Interviewer: The target is 3-hydroxyacyl-[acyl-carrier-protein] dehydratase from Eubacteriales: MLNKEQIMEILPHRPPMLLVDEILEMDEEHAVGTLHLTGDEFFFQGHFPGNPIMPAVFRLEALAQVGGVALLSIPEFKGKTAVYTGIDKAKFRAMAKPGDTLRLEVRFVKRRGPMAVAEGVAWVGDQKAAEAEIKCMVIMD

The starting nanobody is: EVQLVESGGGLVQAGGSLRLSCVASGIAVELYAIAWYRQPPGNERDWVATIWADLINYADSVKGRFTVSRDNAKNTLYLQMNSLEPEDTATYYCWDLYDDIWGQGTLVTVSS

Predicted structure:
């Protein structure tokens, strides 16, 4: 289990772009994290007045950060930056709102050196607030 | 239909040079993330280099010796391999990240 301070030792992301609160479990093939939505997050500003709904793209970003913790915990990739190369098959079956906690599940289906493909699912309760296939690459110096 | 065809492998003496080609069809190489891998005899495939947009990544074992380039008019990636060592002996493959497609491979043998 990793707290936000430990996550920042692995990820280059910082507030307000660092979204993930905790990593509950991880290994080289999967990770599970959480994000509790307080309603004070920057992405609720203007989205939407009187009707705060987490933008879908930030649900995908939260999944990518969970996957990034696992990926950048690998010794070869420690201290490096991961970037998206693609996102496929994105679907959003439920909304996420202030007071919700997202369970962020990421499983690597393919990793070939610094290039990886992961399946991600963001849960609010038993509903899929996001699912997608995320393709990324670690920038090697 | 996406296809990748490697060529240019062969037998070369240690210290020598060789240029491999990866000819693509069904995709435009300048718009894709494509990587070179190699499989030494009896071993797993190891990552060698990747080209994506303006970024080129190299494995530490080949930095300074190998160079990736593109010829967009021929829809071809090249792997220029210099200062070859016997440890570079492998079948070399190109791989298309987006479609998860491998080429058939081209064998490079570096004699001591």

Designer: All structures here are modeled, so every effect on binding is a prediction, not a measurement.

Interviewer: Numbering sequentially along each chain, the first mutant has T50R in the binder's CDR2, with L97H and Y98V in CDR3. What happens?

Designer: Predicted affinity is lower. Neither this mutant nor the starting nanobody can be placed reliably on the target, so contacts cannot explain the difference. The starting design remains the parent sequence, the one that further swaps are made on.

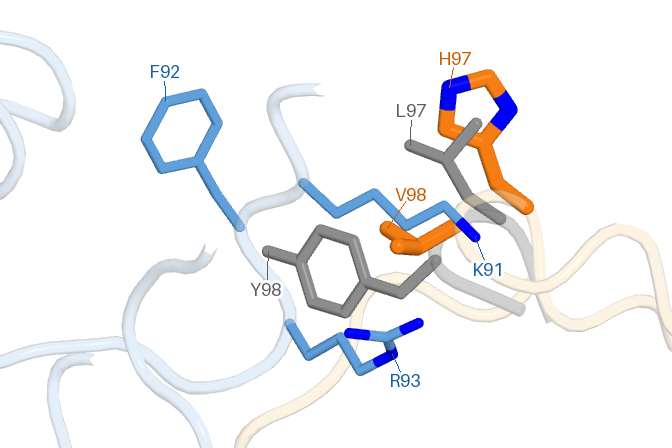
Y98V and L97H near target K91, F92 and R93, with the old binder laid onto the new pose, old side chains gray, new ones orange and target residues blue. Only one of the repeated predictions is pictured each time, with dashes for its possible hydrogen bonds; some don't hold up in repeat predictions, and the text doesn't count them.

Interviewer: What about Y98G alone?

Designer: It is predicted to weaken binding. Glycine removes the aromatic ring and makes the backbone more flexible. Either could matter, but the binding mode is still uncertain.

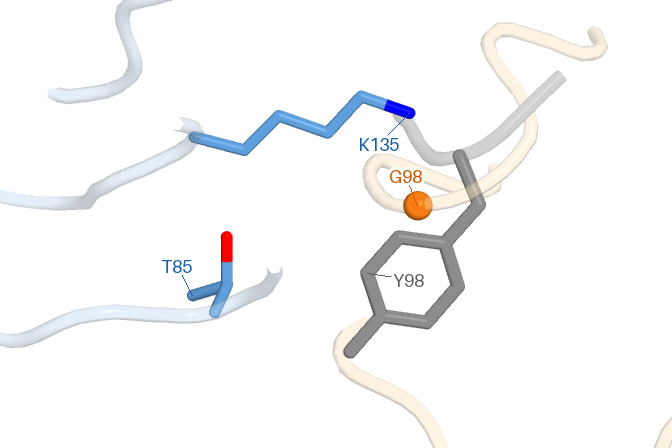
Y98G with target T85 and K135.

Interviewer: And Y58R, in CDR2?

Designer: Predicted affinity increases greatly, and the nanobody now adopts a well-defined position. Its R58 forms a salt bridge and a backbone hydrogen bond with D141, the target's last residue. Tyrosine has no positive charge to offer that aspartate, so charge pairing probably helps anchor the loop. This mutant becomes the parent sequence.

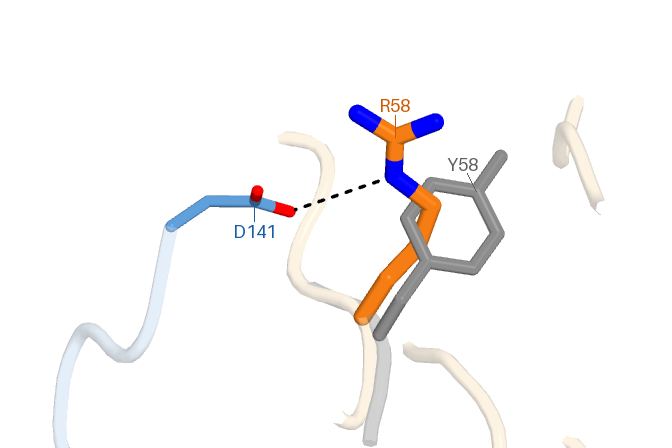
Y58R beside target D141.

Interviewer: With that arginine in place, how does Y98S fare?

Designer: It is predicted to be very harmful. In the parent sequence, Y98 lies against target T85 and hydrogen-bonds to its backbone, while also making a backbone hydrogen bond with target K135. With serine, the binder has no dependable placement. Serine keeps a hydroxyl but presumably lacks the reach and surface of the ring.

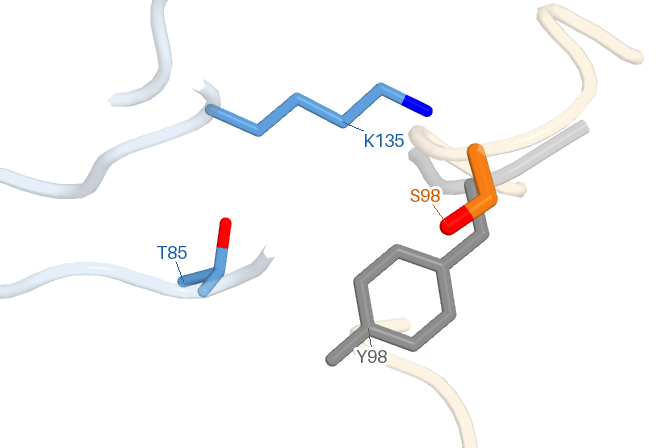
Y98S with target T85 and K135.

Interviewer: Suppose N57Y in CDR2 comes with W95E and Y98R in CDR3.

Designer: Predicted affinity decreases sharply. The binder's N57 normally hydrogen-bonds to the backbone of target V138, M140 and D141, and its W95 rests on target K110, R112 and M115. Glutamate might seem suited to those basic neighbors, but their long side chains also offer a surface for an aromatic ring. The mutant's orientation is unresolved, and the loss cannot be assigned to one swap.

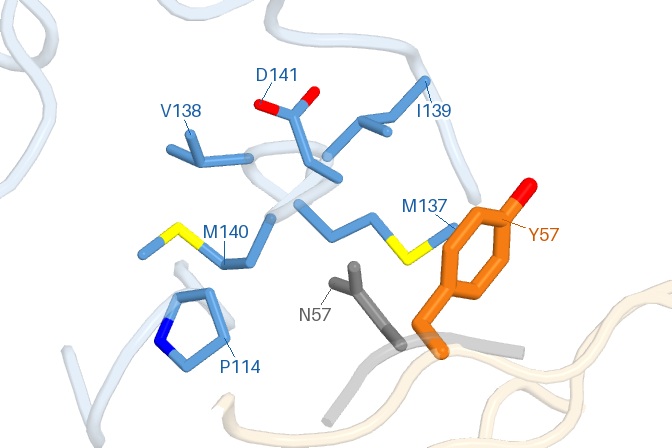
N57Y with target P114 and M137 through D141.

Interviewer: What if the changes all fall in CDR2, as L55I, N57L and R58Y?

Designer: Together they are predicted to weaken binding severely, and no reliable complex emerges. The parent sequence has L55 against target M137 and I139, a fit that isoleucine could alter. Leucine at 57 has no amide for hydrogen bonding, and tyrosine at 58 undoes the charge pairing with target D141. That reversal is a likely contributor, given how the starting design fares.

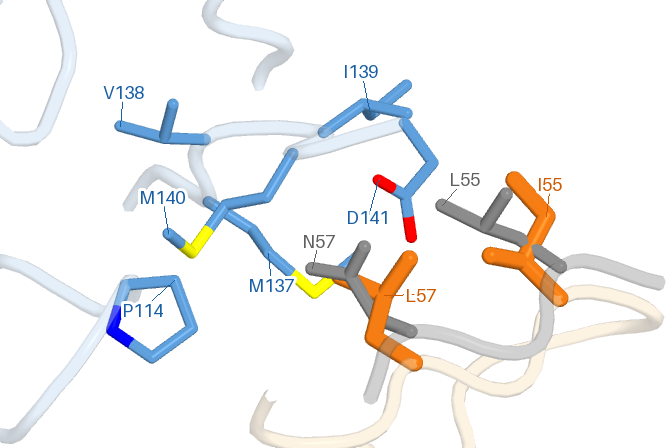
N57L and L55I with target P114 and M137 through D141.

Interviewer: How about T50D in CDR2, plus Y98L and D100S in CDR3?

Designer: Predicted affinity is much lower, again without a trustworthy arrangement. Binder T50 sits against target M115 and M137, an oily setting for an aspartate. Binder D100 forms salt bridges with target K110 and R112, which serine cannot make, and leucine at 98 lacks tyrosine's hydroxyl. Any of these could contribute.

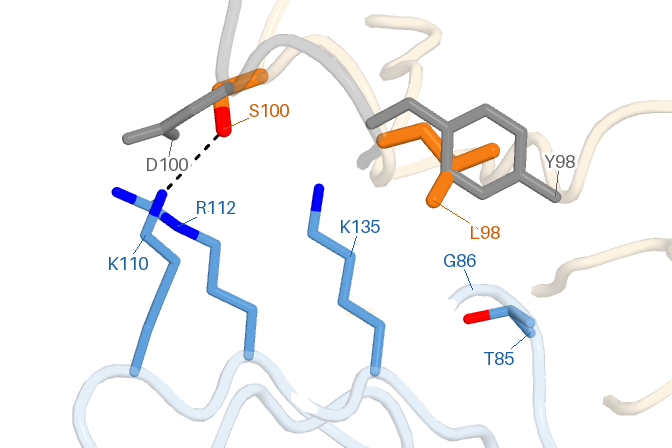
Y98L and D100S with target T85, G86, K110, R112 and K135.

Interviewer: What does L97G do in CDR3?

Designer: It is predicted to be harmless, with no real gain either, so the parent sequence keeps leucine. That leucine contacts target T85, M115 and K135, whereas glycine only grazes K135. Binder W95 also loses contact with target K110. The contacts don't explain why these losses are tolerated.

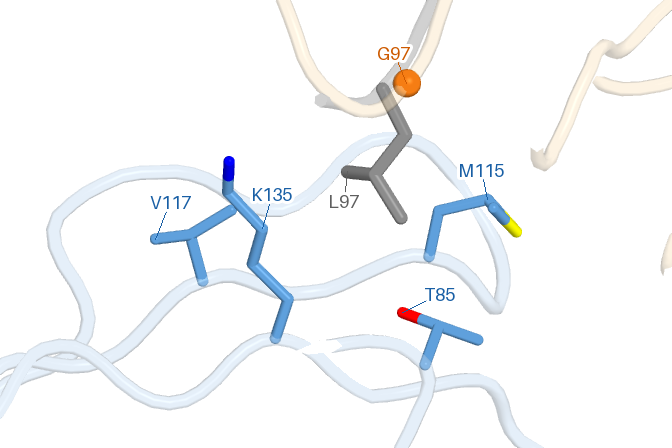
L97G with target T85, M115, V117 and K135.

Interviewer: And N57Y by itself?

Designer: This single swap is predicted to weaken binding greatly. Besides bonding to the backbone of the target's tail, the asparagine nestles against I139 and M140 there. With tyrosine, the complex is no longer well defined. I infer that this spot suits a compact amide, which can both donate and accept hydrogen bonds.

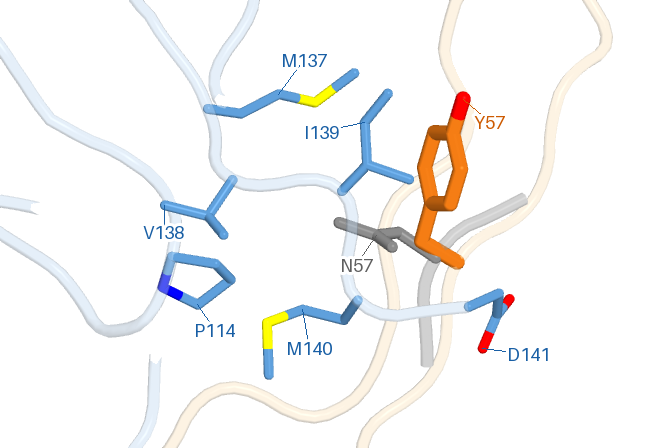
N57Y alongside target P114 and M137 through D141.

Interviewer: Take W52F and L55R in CDR2, together with L97M in CDR3.

Designer: Predicted affinity is much higher, and all three enter the parent sequence. M97 keeps leucine's contacts with target T85, M115 and K135 and adds A116, perhaps because an unbranched chain follows the strand surface more easily. F52 retains target T85 and M137 but gives up V83. R55 only brushes target M137, I139 and D141, where leucine lay against the first two. Elsewhere, binder A33 gains target T85, while binder T50 loses target M137. These mixed changes don't fully explain so large an improvement, and no single swap can be credited.

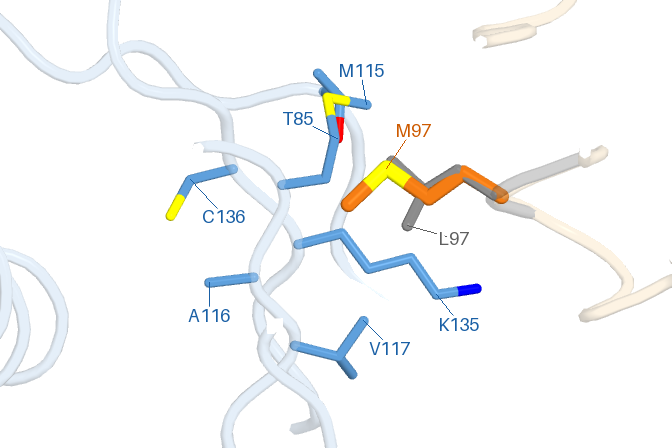
L97M with target T85, M115, A116, V117, K135 and C136.

Interviewer: From there, what comes of N57D with Y98S?

Designer: The pair is predicted to be strongly harmful. Of asparagine's contacts, D57 keeps only the hydrogen bond to the backbone of target M140. S98 holds the backbone bond with target K135 but loses T85. Binder R58 and framework K63 also lose backbone hydrogen bonds with the target's tail, and binder M97 comes off target T85. Aspartate's side chain cannot donate hydrogen bonds, which may matter, although Y98S is already predicted to be costly alone.

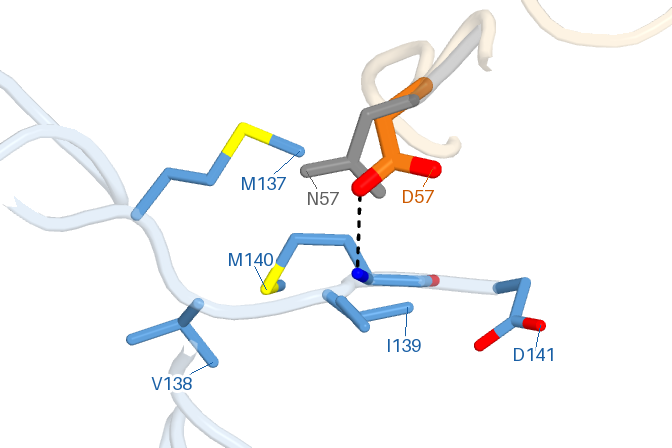
N57D with target M137 through D141.

Interviewer: What is the result for T50Y in CDR2 and M97S in CDR3?

Designer: A large decrease in predicted affinity. Y50 reaches target P114, M115 and M137 and hydrogen-bonds to the backbone of V138. Meanwhile, binder N57 loses its own bond to target V138 and its contact with I139, and binder S97 scarcely meets target M115 and K135. The tyrosine may be gaining contacts by displacing a useful neighbor, but its effect cannot be separated from the serine's.

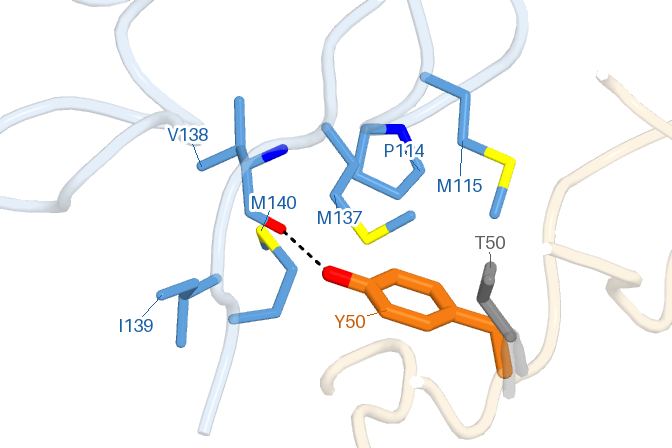
T50Y with target P114, M115 and M137 through M140.

Interviewer: And I56L and N57D in CDR2, combined with M97F?

Designer: They are predicted to weaken binding. Binder position 56 hardly touches target D141 either way. D57 loses the bond to target V138 and brings its negative charge near D141, which is probably unfavorable. F97 extends to target V117 and C136, but binder A33 loses target T85, and binder Y98 loses its backbone bond with target K135. A new hydrogen bond from binder R55 to the target's D141 backbone apparently does not compensate.

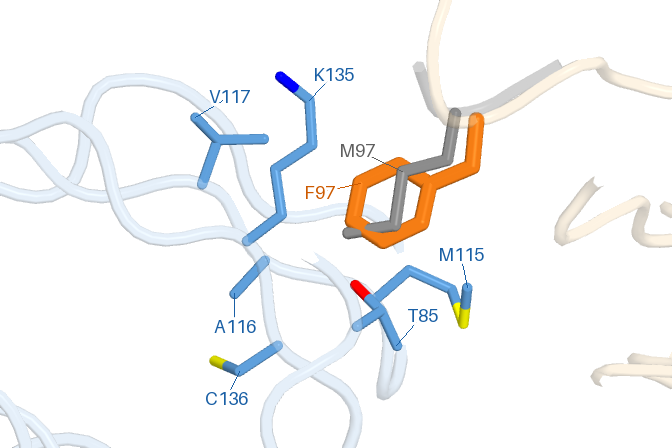
M97F with target T85, M115, A116, V117, K135 and C136.

Interviewer: How does E30S fare, over in CDR1?

Designer: Predicted affinity is essentially unchanged. Neither side chain makes lasting contact with the target, which probably explains the indifference. The parent sequence keeps E30.

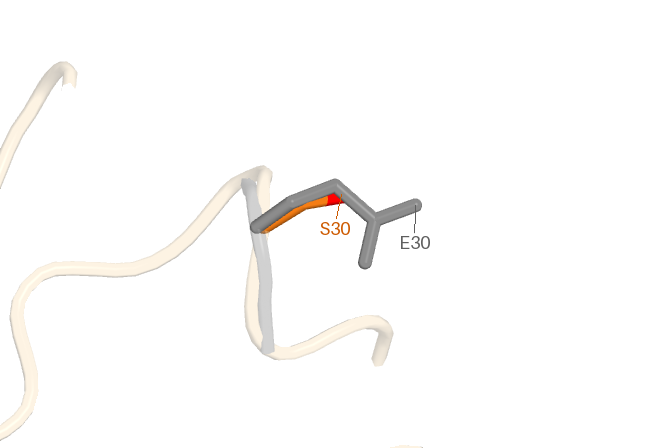
E30S, with no target residue near enough to draw.

Interviewer: What about A33V in CDR1 with I56L in CDR2?

Designer: The pair is predicted to strengthen binding, and both swaps join the parent sequence. Valine rests on target T85 as alanine does, with more nonpolar surface to offer, while L56 still only skims target D141. Binder T50 and N57 now contact target M137, and binder F52 reaches target V83, although binder M97 leaves target A116. This suggests a closer seating of CDR2, without showing which swap causes it.

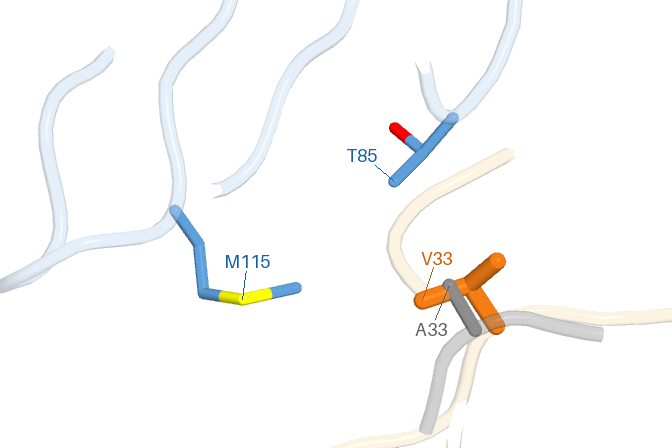
A33V with target T85 and M115.

Interviewer: And D100A, in CDR3?

Designer: Predicted affinity decreases. Alanine loses the salt bridges to target K110 and R112 and keeps only a glancing contact with K110. As the only swap, it points to the value of a negative charge beside this basic patch.

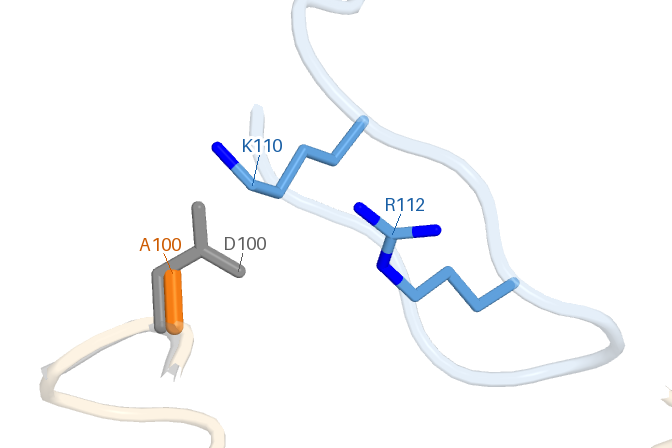
D100A with target K110 and R112.

Interviewer: What happens with D100H alongside L56D in CDR2?

Designer: Predicted affinity is far lower. H100 still leans on target K110, but the salt bridges are gone. D56 has only marginal contact with target D141, though putting another acid there might add a cost. The share of each swap is unknown.

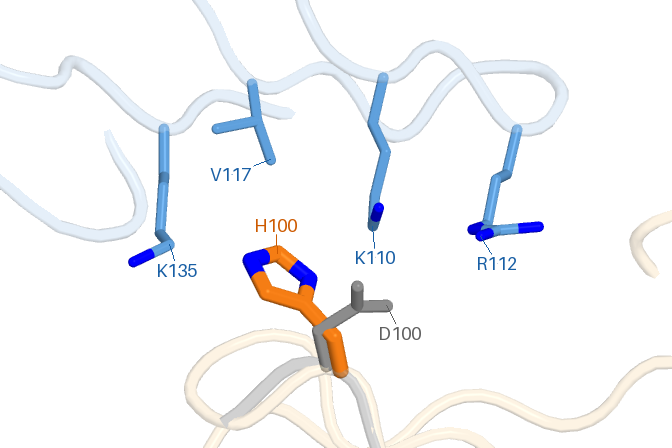
D100H with target K110, R112, V117 and K135.

Interviewer: Which design comes out best overall?

Designer: The highest predicted affinity belongs to the one carrying A33V, W52F, L55R, I56L, Y58R and L97M, whose interface is modeled with confidence: EVQLVESGGGLVQAGGSLRLSCVASGIAVELYVIAWYRQPPGNERDWVATIFADRLNRADSVKGRFTVSRDNAKNTLYLQMNSLEPEDTATYYCWDMYDDIWGQGTLVTVSS

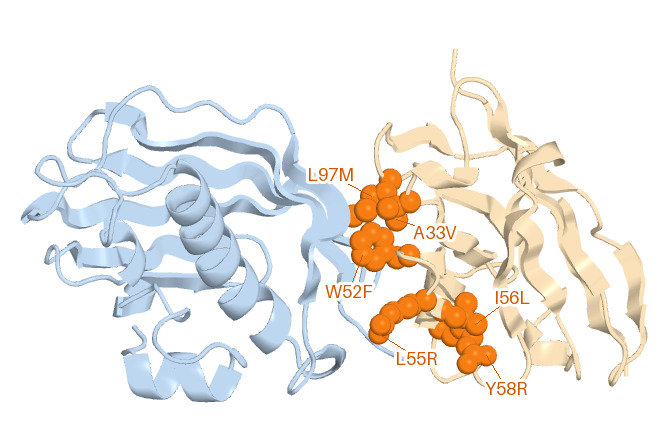
The whole final complex, with the target pale blue, the binder pale orange and side chains that differ from the start as orange spheres.

Interviewer: So what does this target want from a binder?

Designer: The predictions favor polar anchors around a nonpolar center. At the target's tail, they favor arginine at binder position 58 to pair with target D141, and asparagine at 57 to bond with the backbone. In CDR3, they favor tyrosine at 98 against target T85, and aspartate at 100 facing target K110 and R112. Single swaps support each of these choices.

In the center, binder V33, T50, F52 and M97 together cover target V83, T85, M115 and M137, though the support for these side chains comes from combined swaps. Binder W95 and framework Y37 and W102 lie against target R112, and framework W47 meets target P114 and M140.

The predictions argue against shrinking binder Y98, replacing N57 with a bulky ring, or removing the charges at 58 and 100. Less certainly, they discourage acids near target D141, and large central side chains that add contacts at the expense of existing hydrogen bonds.